Engineer: The target is a transcriptional regulator with an XRE-family HTH domain, from Hyphomicrobiales: MKSLKDWREGKGWNTQRLAEELGLDERSGAGTVWRWETGRSRPDADVVAKIAEITGGAVTAHDMHLTRLAFLQVKSPSAGVAA

The starting antibody Fv, numbered sequentially along each chain, is: VH: QVQLPESGPRLVKPSETLSLTCSVSGESINSGSEDWTWIRQHPGKGLEWIGNIFYDGDADYSPSLKTRLTISIDTSKNQFYLRLNSATAADTAVYYCARSKFRGDDDGYDGPAMDVWGQGTTVTVSS VL: DIVMTQSPLSLPVTPGEPASISCRSSQSSLDSNANRMRDWYLQKPGQSPQLLIYLVSERFSGVPDRFSGSGSGTYFTLKISRVEAEDVGVYYCMQDALFQITFGQGTKVEIK

This is the structural model for those sequences.
Amino acid sequence: MKSLKDWREGKGWNTQRLAEELGLDERSGAGTVWRWETGRSRPDADVVAKIAEITGGAVTAHDMHLTRLAFLQVKSPSAGVAA
Amino acid sequence: QVQLPESGPRLVKPSETLSLTCSVSGESINSGSEDWTWIRQHPGKGLEWIGNIFYDGDADYSPSLKTRLTISIDTSKNQFYLRLNSATAADTAVYYCARSKFRGDDDGYDGPAMDVWGQGTTVTVSS
Amino acid sequence: DIVMTQSPLSLPVTPGEPASISCRSSQSSLDSNANRMRDWYLQKPGQSPQLLIYLVSERFSGVPDRFSGSGSGTYFTLKISRVEAEDVGVYYCMQDALFQITFGQGTKVEIK
């Protein structure tokens, strides 16, 4: 299991470079990547698929799910995760 | 250019709810990966973070205020709001809103920073 | 809670002299996924705060080269190589620990 942030840093890329590879908007794309990497936002299914493709399967849909869950658990440890 | 005027009642009675509005002009609060932030400054004191909100309603609150605090956002009005219940004299402060916008550097580090601030509005809690 | 401790709290300077302000986080370690979100803000007399430095060492647009930031771990520093009269005000350090923003107490810089 590998976080998207660890994979990106291992490539020597900043978030702007990964945003470009994902086809994200130049103005806001780097910030969007940051929110996905920290789990503050979750990417849609098509983006999750693109991340798996770009990373050659190193960062899977399950890895992105776990990143989101980890954020939610730290933020609200006594509450369940909303669907 | 982005501006963040704060508005709301300047005098609040003890036990009542302190309610403020930040009106965002010059950009849509639904357009990017920005956090929208409330900060306050007590008379003669430093800055105290109150909380953030993202356009989807996801909010972070200062632990010291969390039990009395609601931050909300209305993307159709391009506004976000502060609601602090059970006000006391200790809530007397200048209240600022701010935008946290993602910023990068040449070395591959990236992160948000509060790059636009409102002018501030003074709220007094007194009988 | 995380406490950010600034030193000094009051800094009288002569124009043209260097100035240095330090900030220490009470958190002995940061989450490996936490960002290096260590900022410096200046509040000039009668004004709202303004961003000077973000990401430990990055100058915000329009900030003069005389301002520099550095640091690692729980310590970070703002330096002004040659203080000018327009630099007076209260300087705040800030840490964003993913779920909580914390400011330092402020350092009042004034001309003596």

Analyst: Every structure and binding effect here is a prediction, and nothing is measured.

Engineer: The first candidate makes VH S31->T, F54->M and F102->P. What do the old residues touch, and how does it fare?

Analyst: VH S31 grazes target S28, VH F54 lies against target R35, and VH F102, in CDR-H3, covers target A30, G31 and W34. The candidate is inferior by the score, with no reliable pose. Losing two aromatic rings may cost packing, and proline may distort the loop.

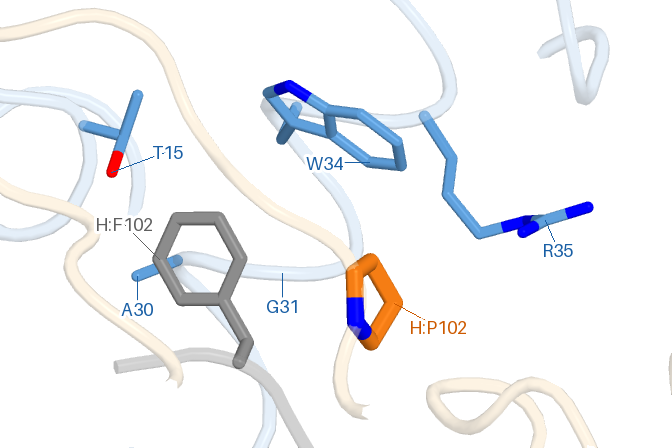
VH F102->P, overlaid on the earlier pose near target A30, G31 and W34, with the old side chain gray, the new one orange and target residues blue. In every panel, a dashed line is a polar contact in that particular model; the text goes by what most predictions agree on, which may be fewer bonds.

Engineer: What about VH D35->Y and D58->W with VL S32->F?

Analyst: The aspartates form salt bridges with target R35 and K75 respectively, while VL S32 has no lasting contact. By the score, this is far inferior to the start. The pose is uncertain, but bulky neutral rings plausibly suit these positive partners less well than acids do.

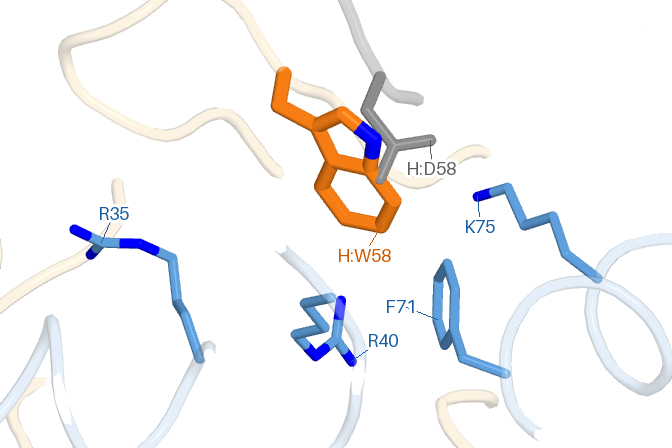
VH D58->W beside target R35, R40, F71 and K75.

Engineer: And VH F54->L with VL N35->S and F99->Y?

Analyst: VH F54 rests on target R35, VL N35 has no steady partner, and VL F99, in CDR-L3, meets target F71, V74 and K75. The result is inferior by the score. Without a dependable pose, I can only suggest lost packing at VH 54 or an awkward hydroxyl near a hydrophobic patch.

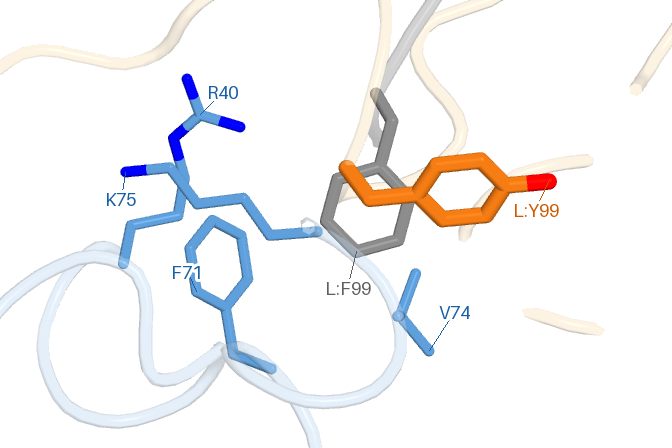
VL F99->Y with target R40, F71, V74 and K75.

Engineer: Next are VH D35->S and VL L98->Q.

Analyst: VH D35 pairs with target R35, and VL L98 touches target T38 and makes a backbone hydrogen bond with target R40. The score is about level, so the start remains the incumbent. The glutamine keeps that bond, while the serine loses the salt bridge. VH D56 now pairs with target R35, which may compensate.

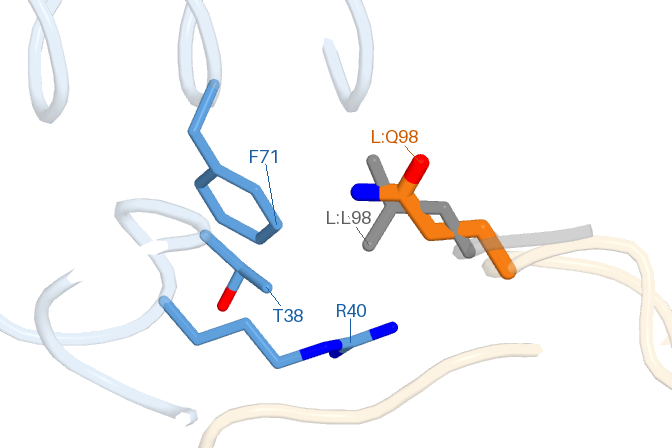
VL L98->Q near target T38, R40 and F71.

Engineer: What happens with VH F54->W, F102->L and P112->F?

Analyst: VH F54, in CDR-H2, contacts target R35. In CDR-H3, VH F102 and P112 both meet target W34, the former also covering target A30 and G31. This candidate is far superior by the score and becomes the incumbent.

VH W54 spans target R35 and R40, VH L102 keeps target A30 and W34, and VH F112 lies against that same tryptophan. VH S28 and S33 gain hydrogen bonds, although VH D35 loses its salt bridge. Broad rings probably suit the flat arginine and tryptophan side chains, but no single change can take the credit.

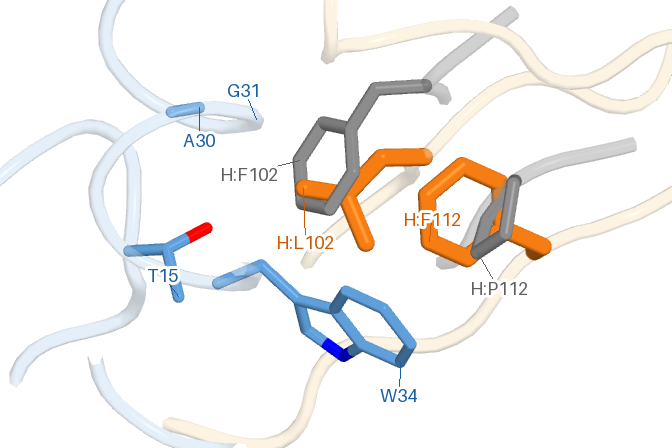
VH F102->L and P112->F with target T15, A30, G31 and W34.

Engineer: From there, what about VH S33->Q, D58->E and F112->W?

Analyst: VH S33 hydrogen-bonds to the backbone of target R27 and G31, VH D58 now pairs with target R35 and R40, and VH F112 touches target W34. The score marks this as inferior. The salt bridges and ring contact survive, but the bond to target G31 disappears, as does the one between VH S28 and target R27. A small serine may fit this stretch more closely.

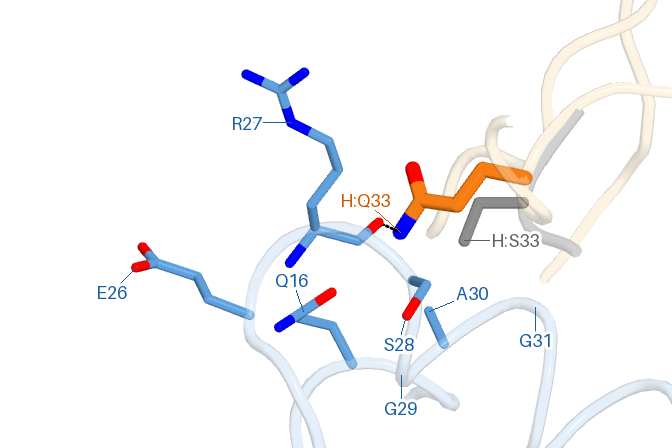
VH S33->Q beside target R27, S28 and G31.

Engineer: How do VH D60->Y and D110->R fare?

Analyst: VH D60 bridges target R40 and K75. VH D110 pairs with target R8, contacts target N14 and hydrogen-bonds to both backbone and side chain of target T15. The candidate is far inferior by the score and has no trustworthy pose. Removing both acids and adding a positive charge likely works against this basic surface.

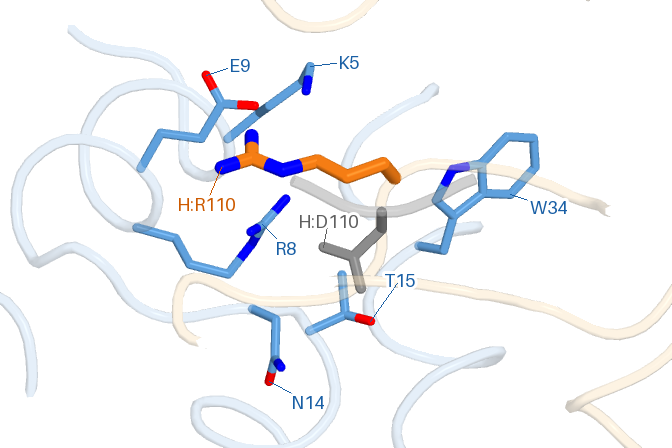
VH D110->R, overlaid on the earlier pose near target R8, N14 and T15.

Engineer: And VH D60->E and G104->D with VL F99->S?

Analyst: VH D60 holds target R40 and K75, VH G104 skims target N14, and VL F99 leans on target R40 and F71. This set comes out far inferior by the score. No pose is reliable enough to explain it, though serine gives up a large packing surface, and glutamate, despite keeping the charge, has a different reach.

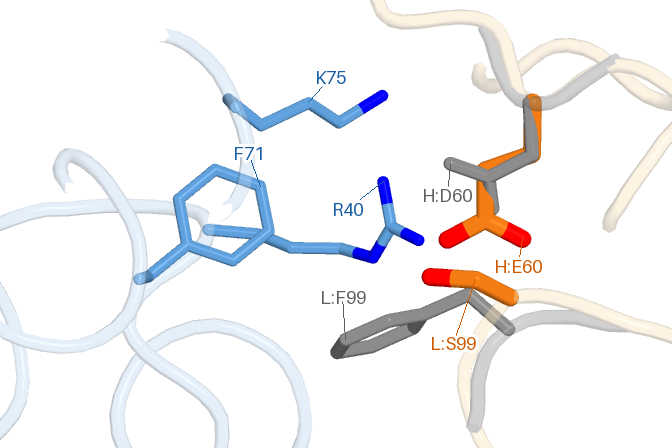
VL F99->S and VH D60->E, overlaid on the earlier pose with target R40, F71 and K75.

Engineer: What about VH N30->Q, A59->T and D105->S?

Analyst: VH N30 brushes target R27, while VH A59 and D105 make backbone hydrogen bonds with target K75 and N14 respectively. The candidate is superior by the score, and all three changes carry forward. The new residues make the same contacts, so these do not explain the gain.

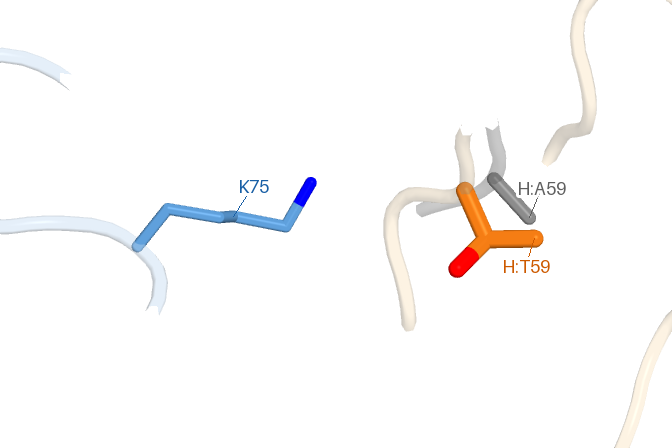
VH A59->T beside target K75.

Engineer: Next come VH W54->N and D110->Y.

Analyst: VH W54 lies across target R35 and R40, and VH D110 engages target R8, N14, T15 and W34. By the score, the pair is far inferior to the incumbent. Its pose is unresolved, but losing both the broad ring and the acid's polar network is a plausible cause.

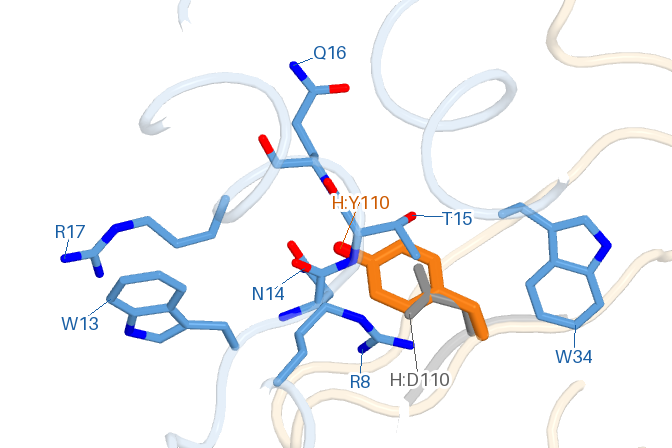
VH D110->Y, overlaid on the earlier pose near target R8, N14, T15 and W34.

Engineer: What do VH G32->A and G104->H do?

Analyst: Both glycines make only glancing contact, VH G32 with target G31 and R35, and VH G104 with target N14. This one is superior by the score and takes over as incumbent. The alanine nestles against target G31 and T32, and the histidine against target N14. Either may fill space that glycine leaves empty, or steady its loop.

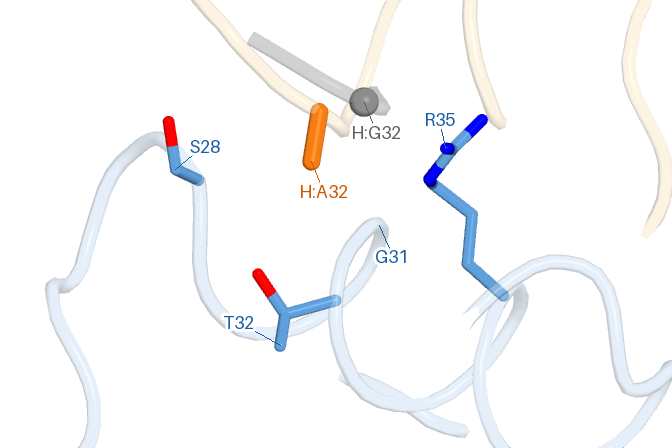
VH G32->A with target S28, G31, T32 and R35.

Engineer: And VH W54->Q with VL N33->Q?

Analyst: VH W54 covers target W34, R35 and R40, while VL N33 touches target K5. The candidate proves inferior by the score. VL Q33 keeps its contact, but VH Q54 offers only a hydrogen bond to target R35, probably a poor exchange for the ring's packing.

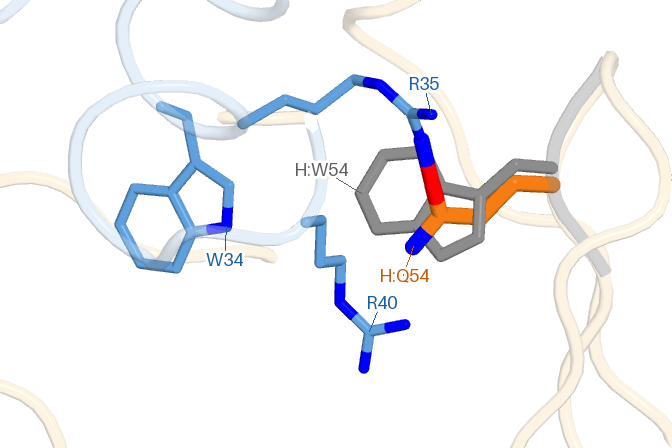
VH W54->Q beside target W34, R35 and R40.

Engineer: How about VH Q30->D and H104->G?

Analyst: VH Q30 just reaches target R27 and S28, and VH H104 rests on target N14. The score is essentially unchanged, and the incumbent stays. VH D30 gains a salt bridge to target R27 as VH E27 loses one. The glycine gives up packing, but VH S105 gains a backbone bond to target N14. These trades may cancel.

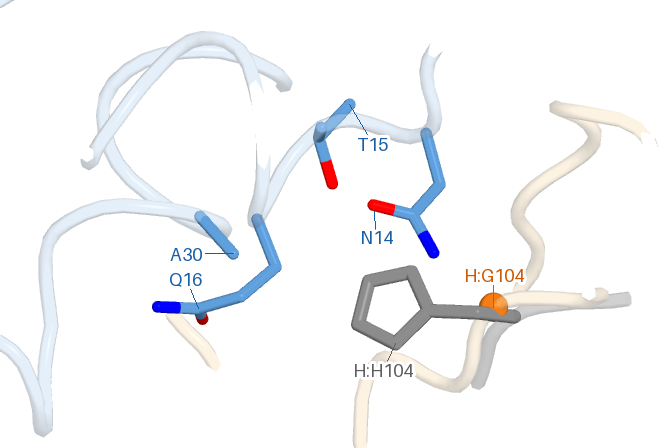
VH H104->G near target N14, T15 and Q16.

Engineer: What follows from VH D60->N, G108->A and D110->N?

Analyst: VH D60 pairs with target R40 and K75, VH G108 has a backbone bond to target R8, and VH D110 engages target R8, N14 and T15. The outcome is inferior by the score. The asparagines hydrogen-bond to target R40 and W34 respectively, and the alanine touches target G12. Neutral amides seem not to replace the acids, though the alanine may share the blame.

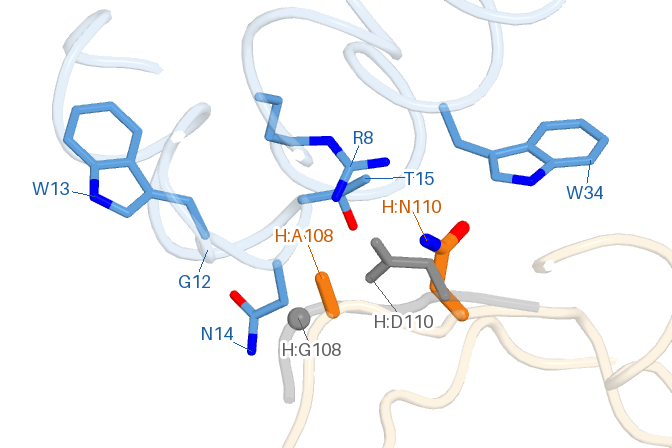
VH D110->N and G108->A with target R8, G12, T15 and W34.

Engineer: And VH Y109->I with VL V56->L?

Analyst: VH Y109 sits against target E9, and VL V56, in CDR-L2, has no stable target contact. Superior by the score, this candidate becomes the incumbent. The isoleucine still meets target E9, the leucine gains no partner, and VH D110 loses its salt bridge to target R8. The contacts leave the improvement unexplained.

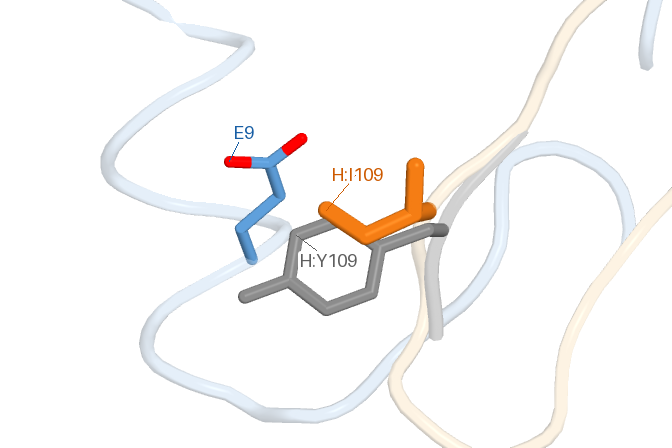
VH Y109->I beside target E9.

Engineer: What about VH S31->A, D60->S and F112->G?

Analyst: VH S31 grazes target R27 and S28, VH D60 bridges target R40 and K75, and VH F112 presses on target W34. The score places this as far inferior. The alanine and serine hold no steady contact, the glycine hardly reaches target W34, and the pose shifts, breaking CDR-H1 bonds to target R27. Losing charge pairing and ring packing together probably unseats the binder.

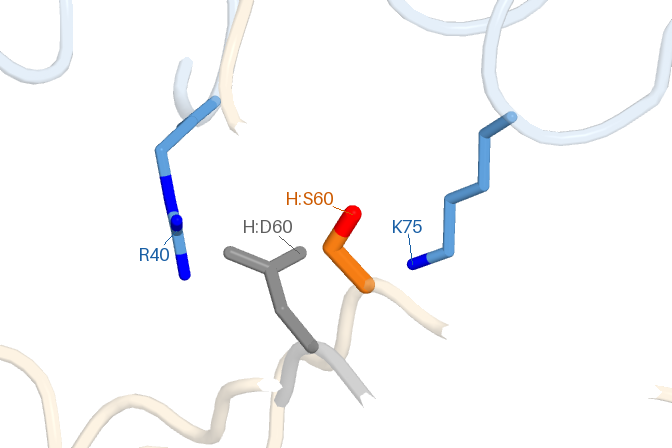
VH D60->S with target R40 and K75.

Engineer: How do VH A32->T, W54->E and H104->N compare?

Analyst: VH A32 contacts target S28, G31 and T32, VH W54 covers target W34, R35 and R40, and VH H104 meets target N14. The candidate is far inferior by the score. The threonine and asparagine add hydrogen bonds, and VH E54 pairs with both arginines. However, it no longer touches target W34, and VH D58 loses its bridge to target R35. Another acid may simply compete with its neighbours while sacrificing packing.

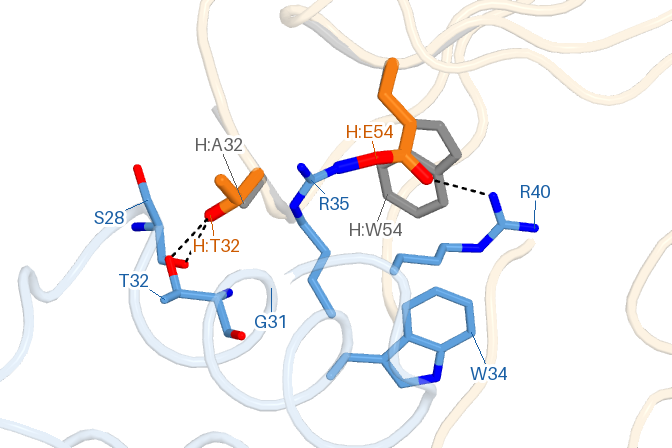
VH A32->T and W54->E with target S28, T32, W34, R35 and R40.

Engineer: Which design is best overall?

Analyst: The incumbent, carrying VH N30->Q, G32->A, F54->W, A59->T, F102->L, G104->H, D105->S, Y109->I and P112->F, plus VL V56->L. It is far superior to the start by the score, and its interface is predicted with confidence. Its sequence is: VH: QVQLPESGPRLVKPSETLSLTCSVSGESIQSASEDWTWIRQHPGKGLEWIGNIWYDGDTDYSPSLKTRLTISIDTSKNQFYLRLNSATAADTAVYYCARSKLRHSDDGIDGFAMDVWGQGTTVTVSS VL: DIVMTQSPLSLPVTPGEPASISCRSSQSSLDSNANRMRDWYLQKPGQSPQLLIYLLSERFSGVPDRFSGSGSGTYFTLKISRVEAEDVGVYYCMQDALFQITFGQGTKVEIK

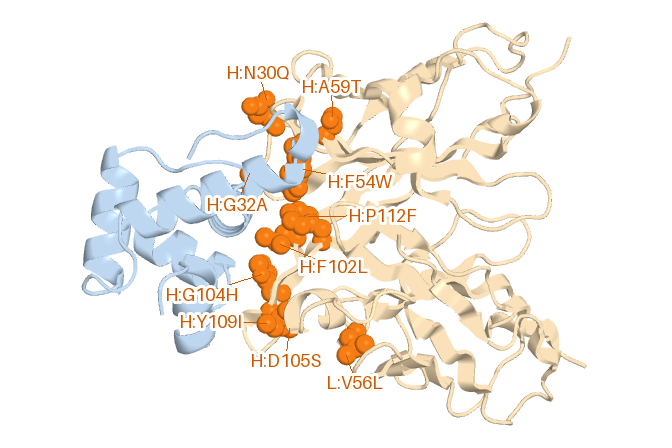
The whole final complex, with the target pale blue, the binder pale orange and side chains that differ from the start as orange spheres.

Engineer: What does this target want from a binder?

Analyst: The predictions favor hydrophobic packing flanked by acids, although the changes come in groups, so each position's role is inferred. They favor tryptophan at VH 54 across target W34, R35 and R40, with VH L102 and F112 around target W34, and VL F99 against target F71 and V74. Aspartates suit VH 56, 58 and 60, facing target R35, R40 and K75, and also VH 110, which hydrogen-bonds to target T15. Small residues, VH A32 and S33, fit along target R27 to T32.

The predictions disfavor candidates that replace VH D60 or D110, take the ring from VH 54, VH 112 or VL 99, or put proline at VH 102. Extra polar contacts are not expected to strengthen binding when they come at the cost of this packing.